# Nanobody substitutions against a Parcubacteria glucose-6-phosphate isomerase

Target, glucose-6-phosphate isomerase from the Parcubacteria group: MEVKTQLKNEKPDIKRSLKELRSVLYDQEWYKKAKNFIVYYVWRGVKKEGDLRYDITIIPPKMLGKEFPKTKGHKHLNNFQELITVLEGQAFYLSQWGKKNKINKIQVVKARKGDWIIMPANCDHLTINPAKKRLVMANWLSKKCKSDYSLFEKYQGAGYYYTKTGWLKNRNYAKITKLRFKKPLKSSPKNLDFLKK

Starting nanobody (both chains are numbered sequentially): QVKLQESGGGLVQPGGSLRLSCASSVPLYRFYGIGWYRQAPGKQRELVAGIFLVGYIRYADSVKGRFTISRDDAKNTVFLQMNSLTTEDTAVYYCNAGELGYRGEYDYWGQGTQVTVSS

Predicted structure:
Amino acid sequence: MEVKTQLKNEKPDIKRSLKELRSVLYDQEWYKKAKNFIVYYVWRGVKKEGDLRYDITIIPPKMLGKEFPKTKGHKHLNNFQELITVLEGQAFYLSQWGKKNKINKIQVVKARKGDWIIMPANCDHLTINPAKKRLVMANWLSKKCKSDYSLFEKYQGAGYYYTKTGWLKNRNYAKITKLRFKKPLKSSPKNLDFLKK
Amino acid sequence: QVKLQESGGGLVQPGGSLRLSCASSVPLYRFYGIGWYRQAPGKQRELVAGIFLVGYIRYADSVKGRFTISRDDAKNTVFLQMNSLTTEDTAVYYCNAGELGYRGEYDYWGQGTQVTVSS
Repeated sequence: MEVKTQLKNEKPDIKRSLKELRSVLYDQEWYKKAKNFIVYYVWRGVKKEGDLRYDITIIPPKMLGKEFPKTKGHKHLNNFQELITVLEGQAFYLSQWGKKNKINKIQVVKARKGDWIIMPANCDHLTINPAKKRLVMANWLSKKCKSDYSLFEKYQGAGYYYTKTGWLKNRNYAKITKLRFKKPLKSSPKNLDFLKK
Repeated sequence: QVKLQESGGGLVQPGGSLRLSCASSVPLYRFYGIGWYRQAPGKQRELVAGIFLVGYIRYADSVKGRFTISRDDAKNTVFLQMNSLTTEDTAVYYCNAGELGYRGEYDYWGQGTQVTVSS
């Protein structure tokens, strides 16, 4: 099967502003005084393979007050998985499982350039740039994948925030289990069929 | 302030070649994209060739196979090798670079260099 690589335009498709992240920020007092800015940029469909698209995300290292820059975070509808790789910099990939305000499992994968991460199904997840340099990452996902932001919007983010002083619990959750740390994959899976469902 | 300086334009016969250069006052890694646009009289500016993101290259359909974009990071310079030129390639060629800022993307443009293809 012929793989067609079609690069997007030079401009990003998504520019996620600080205002759009307001509901998930740790440092709400800082937010009240902050001027708006773009927290991260996304180019969609830089490559395509059948029903899969390859997106690139860049997260500059600008702090969100005391909190490290992060994506808004979401859950994939219909349990689509995602394959992620770090192209430049470092990332923390946080994923959590639970119901409403109770988190039964929460884990972080620490990754650097060349690492691969399979984002598990059926979890709310986000990406953090913990470094002083920009993060460039790519991900393969189904074109049919749709995002649900509602849990993190309701409870002001994930169960933990990553801040200048380390990991801090989000007290808007009634139950938060201890963070678990998992290692990334060192190479890509041989095929992408698991992303199609 | 970022400056982009084009050079290498001129008059050339059909079938001929030219090599354009774009020198940047800052390192090329600052840009998420850098490349060449052109504007012919009475037409809108169009992308000719660019190097984007982590090295992805794009060409306009009209120049594929004839033009080659390349970069020299040590010299902060991007090149456009133009072969098999036709009169349809006559235009002002502009260097353009994009940089991600905190308020969105910023564009930088050179002043342009004229390429004229005629007998």

All structures and outcomes below are computational predictions, not measurements.

Trial 1. With Y29F/Y32F/I57K in place, the target is predicted to be engaged less well than by the starting sequence, which remains the parent. In CDR1, Phe32 still rests on target Trp43 but lacks the hydroxyl of Tyr32, and the hydrogen bond to the target's Glu10 backbone disappears. That is a plausible cause, though it is not isolated. Position 29 gives up a faint touch on target Arg134, and position 57 has no stable contact before or after.

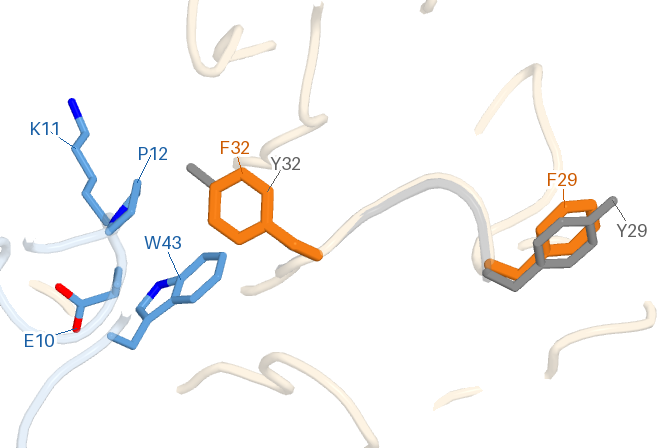
Y32F and Y29F near target Glu10 and Trp43, with old side chains in gray, new ones in orange and target residues in blue. Only one of the repeated predictions is pictured each time, with dashes for its possible hydrogen bonds; the text counts only contacts that most of the models share.

Trial 2. The R58E variant is set against the parent sequence, and its predicted binding is far inferior. Arg58 in CDR2 only grazes target Leu7 and Lys8, yet reversing its charge leaves no reliable model of the complex. Such light contacts do not explain so large a loss.

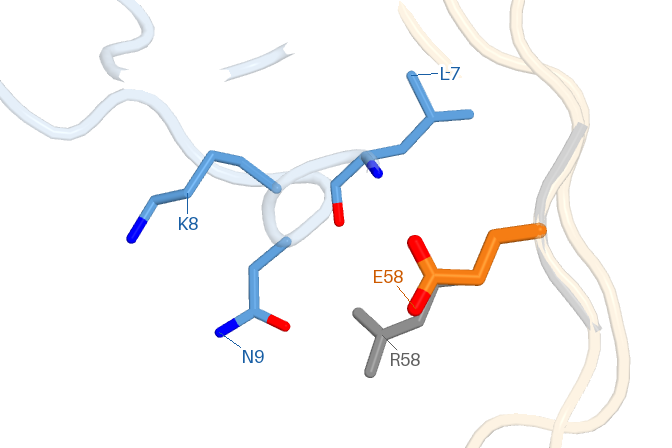
R58E laid onto the parent's pose, beside target Leu7, Lys8 and Asn9.

Trial 3. The predicted effect of Y29S/Y56F/Y102D on binding is favorable, and this becomes the parent sequence. Phe56 in CDR2 keeps the tyrosine's contacts with target Val46, Lys47 and Ile56 and adds Tyr54, a largely nonpolar patch suited to a plain aromatic ring. Asp102 in CDR3 retains the backbone pairing with target Ile38 and turns packing against Lys62 into a salt bridge. Either could account for the gain. Ser29 makes no lasting contact, and binder Gly104 loses its backbone hydrogen bond to target Tyr41.

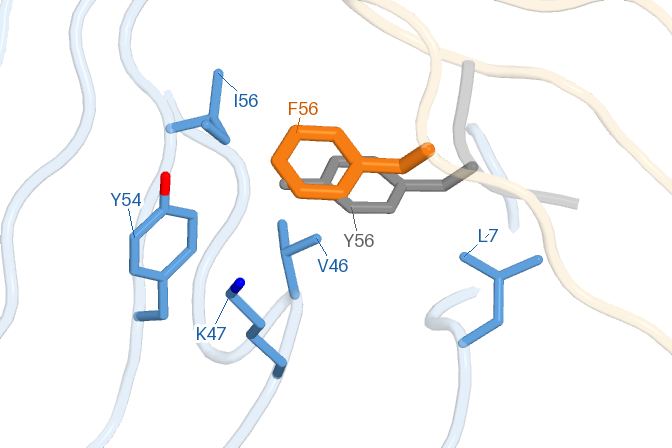
Y56F with target Val46, Lys47, Tyr54 and Ile56.

Trial 4. Swapping in R58L/L100Y/E105L is expected to leave the nanobody a much weaker binder. No dependable pose emerges, so only the old contacts offer clues. In CDR3, Leu100 sits against target Tyr41, Trp43 and Ile58, where tyrosine may be too bulky, and Glu105 forms a salt bridge with target Lys15 that leucine cannot make. Arg58, which brushes target Gln6, is lost too.

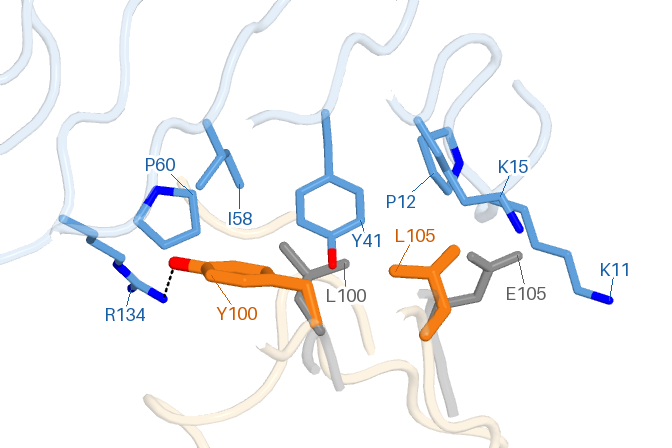
L100Y and E105L with target Pro12, Lys15, Tyr41 and Ile58.

Trial 5. F52I is predicted to destabilize the complex severely. Phe52 in CDR2 has no persistent target contact in this parent, yet the isoleucine variant cannot be placed on the target with confidence. The contacts offer no explanation.

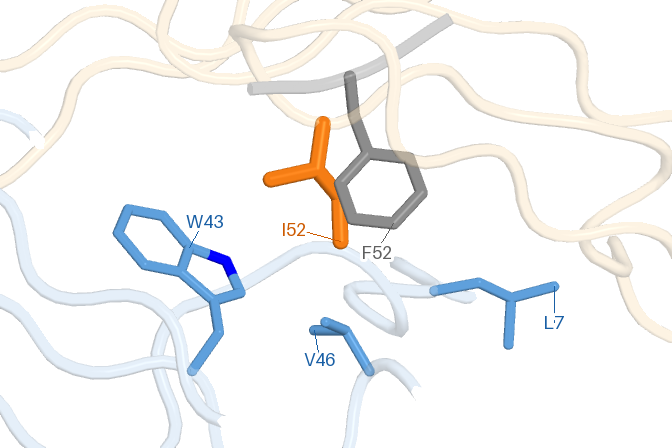
F52I near target Leu7, Trp43 and Val46.

Trial 6. With G98K in place, the modelled binder engages the target better than the parent sequence does, and the substitution is carried forward. Gly98 in CDR3 offers no side chain, whereas lysine reaches target Glu10 and lies against it, probably helped by their opposite charges. Elsewhere, binder Phe52 and Leu53 pick up target Asn9 and Asp102 picks up Phe37, while Val54 loses Leu87.

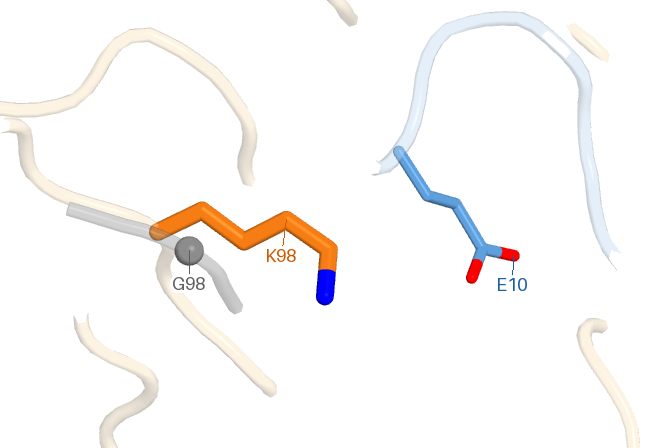
G98K beside target Glu10.

Trial 7. F52I is set against the new parent sequence, and predicted binding is essentially indistinguishable, so the parent stays. Phe52 now lies against target Asn9 and Glu10. Isoleucine keeps the Glu10 contact, though both it and binder Leu53 lose Asn9. The contrast with trial 5 suggests that Lys98, the only difference between the two parents, makes this substitution tolerable.

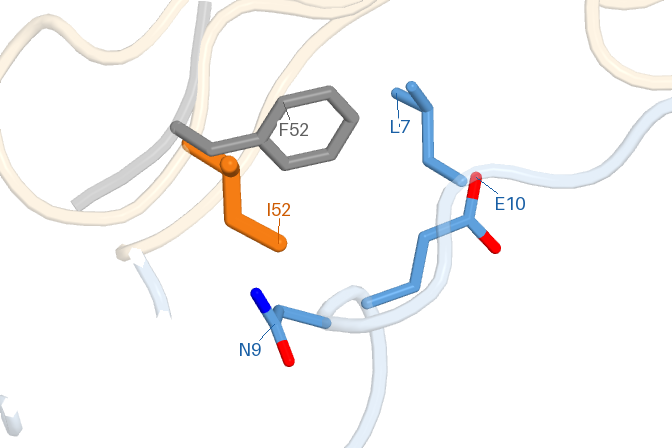
F52I with target Leu7, Asn9 and Glu10.

Trial 8. The computed effect of L100I/G101F/G104Q on binding is strongly unfavorable, and no trustworthy pose results. In the parent, the backbones of Gly101 and Gly104 both hydrogen-bond to target Tyr41. Large side chains could crowd this close approach or prevent a turn that glycine allows. Isoleucine also alters the shape presented to target Tyr41, Trp43 and Ile58, and these effects cannot be separated.

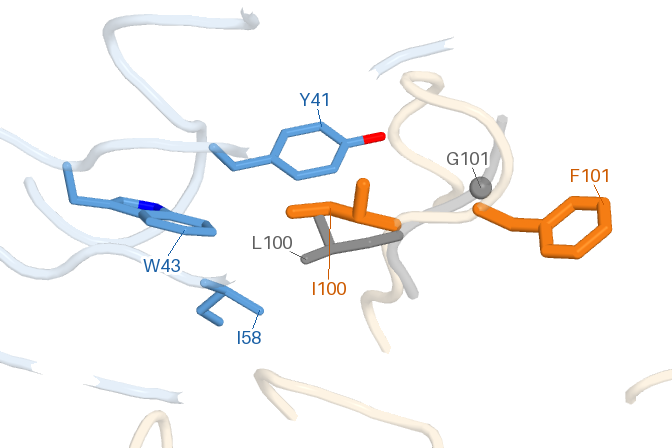
L100I and G101F laid onto the parent's pose, with target Tyr41, Trp43 and Ile58.

Trial 9. Swapping in F56V/G101L/D102E gives a far weaker predicted binder. The small Val56 reaches only target Val46, abandoning Lys47, Tyr54 and Ile56. Leu101 loses the backbone hydrogen bond to target Tyr41, as does Gly104. Glu102 keeps the salt bridge to target Lys62 but gives up Phe37 and the backbone pairing with Ile38. New hydrogen bonds from binder Arg58 to target Asn9 and the Val46 backbone apparently cannot offset the damage to CDR2 and CDR3.

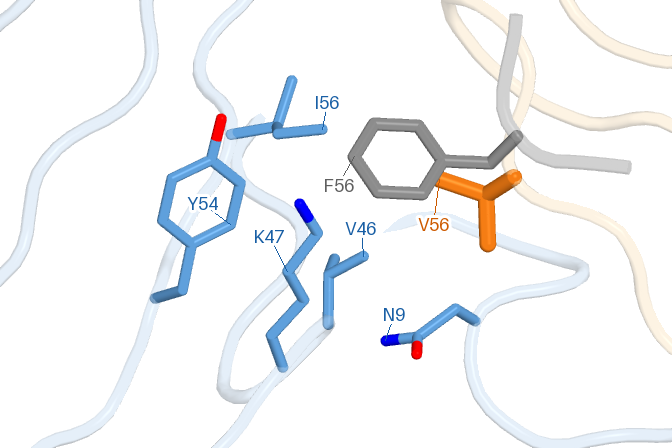
F56V with target Val46, Lys47, Tyr54 and Ile56.

Trial 10. L53V/Y59L/L100P greatly destabilizes the modelled complex, leaving no credible pose. Leu53 in CDR2 contacts target Asn9, Trp43 and Ile56, and Leu100 meets Trp43 as well, so the variant shortens both leucines on this hydrophobic surface. Proline may also distort CDR3. Binder Tyr59 has no stable target contact to lose.

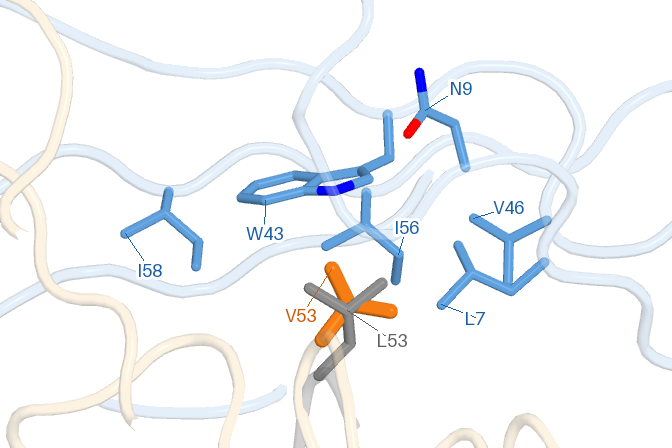
L53V with target Asn9, Trp43 and Ile56.

Trial 11. With F52L in place, the target is predicted to be engaged less well than by the parent sequence. Leu52 leaves target Asn9 and Glu10 for Trp43 and Val46, and binder Leu53 also loses Asn9. Isoleucine holds on to Glu10 in the same parent, so staying against that target loop may matter more than finding hydrophobic neighbors.

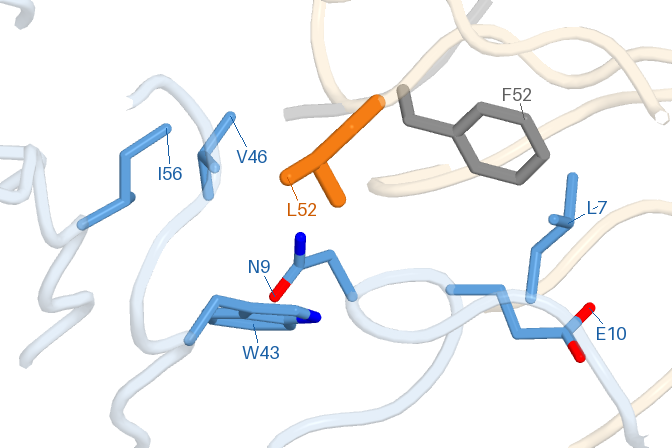
F52L with target Asn9, Glu10, Trp43 and Val46.

Trial 12. Set against the parent sequence, G104L shows far inferior predicted binding. Leu104 only skims target Tyr41, and the backbone hydrogen bond is gone. Binder Tyr32 also loses its bond to the target's Glu10 backbone, and Phe52 and Leu53 lose Asn9, despite gains that include a salt bridge from binder Asp107 to target Lys11. The parent from trial 3 does well without the Gly104 bond, so the likelier problem is a side chain that shifts the wider interface.

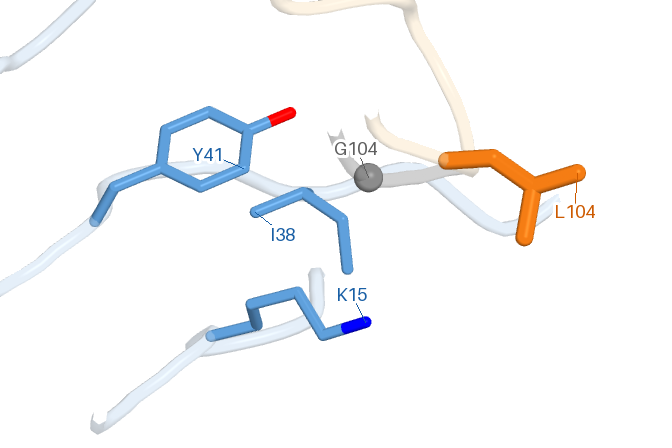
G104L with target Lys15, Ile38 and Tyr41.

Trial 13. The predicted effect of F52I/G55D/Y106E is favorable, and the variant takes over as the parent sequence. Ile52 now contacts target Leu7 as well as Asn9 and Glu10. In the framework, Tyr37 trades its hydrogen bond to target Glu10 for packing on Val3, and Arg45 meets Met1 and Val3. Neither Asp55 nor Glu106 makes a steady contact. Since F52I alone is neutral in trial 7, one or both probably help indirectly, perhaps through charge complementarity with the lysine-rich target.

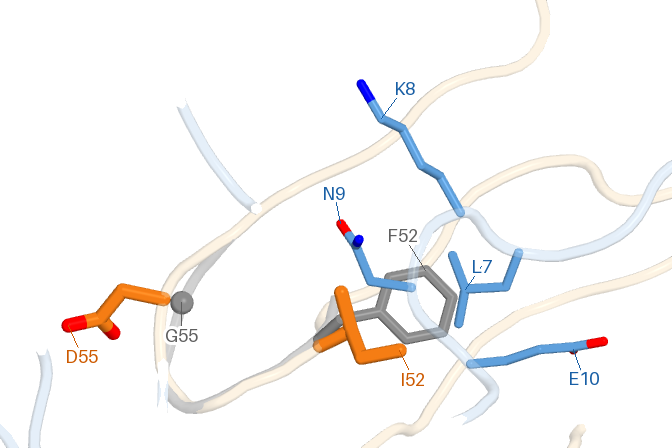
F52I and G55D with target Leu7, Lys8, Asn9 and Glu10.

Trial 14. Swapping in Y32Q/R58D/G104A is expected to make a much weaker binder, and no convincing pose is found. Glutamine removes the ring that lies on target Glu10 and Trp43. Arg58 packs against target Leu7 and Lys8 and hydrogen-bonds to Asn9, and aspartate is probably too short to do the same, although it would remove the like-charge pairing with Lys8. Alanine adds bulk at Gly104, close to target Lys15, Ile38 and Tyr41. Any of these could be responsible.

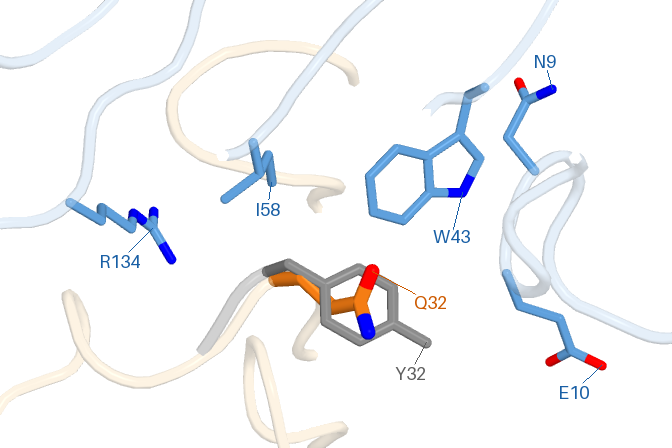
Y32Q laid onto the parent's pose, near target Glu10 and Trp43.

Trial 15. Y32R is predicted to destabilize the complex sharply. Arginine preserves the hydrogen bond to the target's Glu10 backbone and the Trp43 contact, but no longer packs against Glu10. Binder Ser29, Tyr37 and Gln44 lose target Arg134, Val3 and Lys4 respectively, though some contacts form elsewhere. Together with trial 1, this suggests that position 32 needs both a ring and a hydrogen-bond donor.

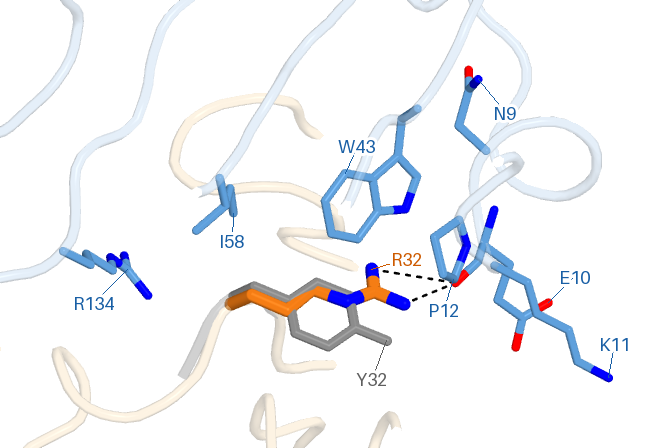
Y32R with target Glu10, Trp43 and Arg134.

Trial 16. With R30L/G50L/G104S in place, predicted engagement of the target is far worse than for the parent sequence. Leu30 loses a glancing contact with target Arg134, and Ser104 only brushes Lys15. Leu50 in CDR2 newly presses on target Glu10 while binder Tyr32 stops packing there, suggesting crowding around that residue. Binder Tyr37 and Gln44 also let go of target Val3 and Lys4. No single substitution can be blamed.

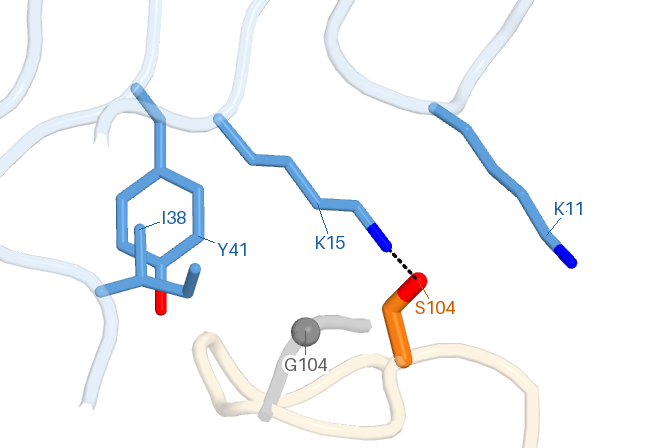
G104S with target Lys15, Ile38 and Tyr41.

The best design is the one from trial 13, carrying Y29S/F52I/G55D/Y56F/G98K/Y102D/Y106E. Its interface is modelled with confidence, and it is predicted to bind far better than the starting nanobody.

Final sequence: QVKLQESGGGLVQPGGSLRLSCASSVPLSRFYGIGWYRQAPGKQRELVAGIILVDFIRYADSVKGRFTISRDDAKNTVFLQMNSLTTEDTAVYYCNAKELGDRGEEDYWGQGTQVTVSS

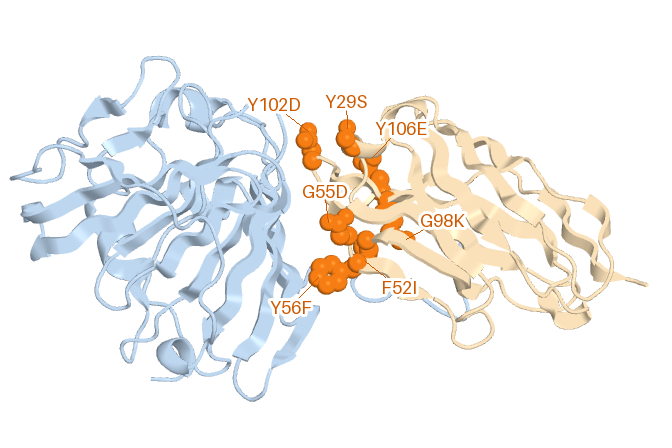
The final complex, with the target in pale blue, the binder in pale orange and side chains that differ from the start as orange spheres.

The predictions favor a binder that covers the target's hydrophobic strand surface. Binder Leu53 and Leu100 both meet target Trp43, and the aromatic Phe56 spans Val46, Lys47, Tyr54 and Ile56. Target Glu10 is a second focus, best served by tyrosine at binder position 32 and lysine at 98, which forms a salt bridge with it in the final model. With Lys98 present, position 52 accepts isoleucine or phenylalanine.

In CDR3, the favored designs keep glycine at 101 and 104 near target Tyr41, with Asp102 and Glu105 pairing with target Lys62 and Lys15. The framework adds contacts along the target's N-terminus, including backbone pairing of binder Arg45 and Leu47 with target Lys4 and Thr5.

The predictions argue against a side chain at binder position 104, replacing Tyr32, an acid in place of Arg58, and leucine at 52. Replacing Leu53, Leu100, Gly101 or Glu105, shrinking Phe56 and enlarging Gly50 also look risky, although these changes are tested only in combination.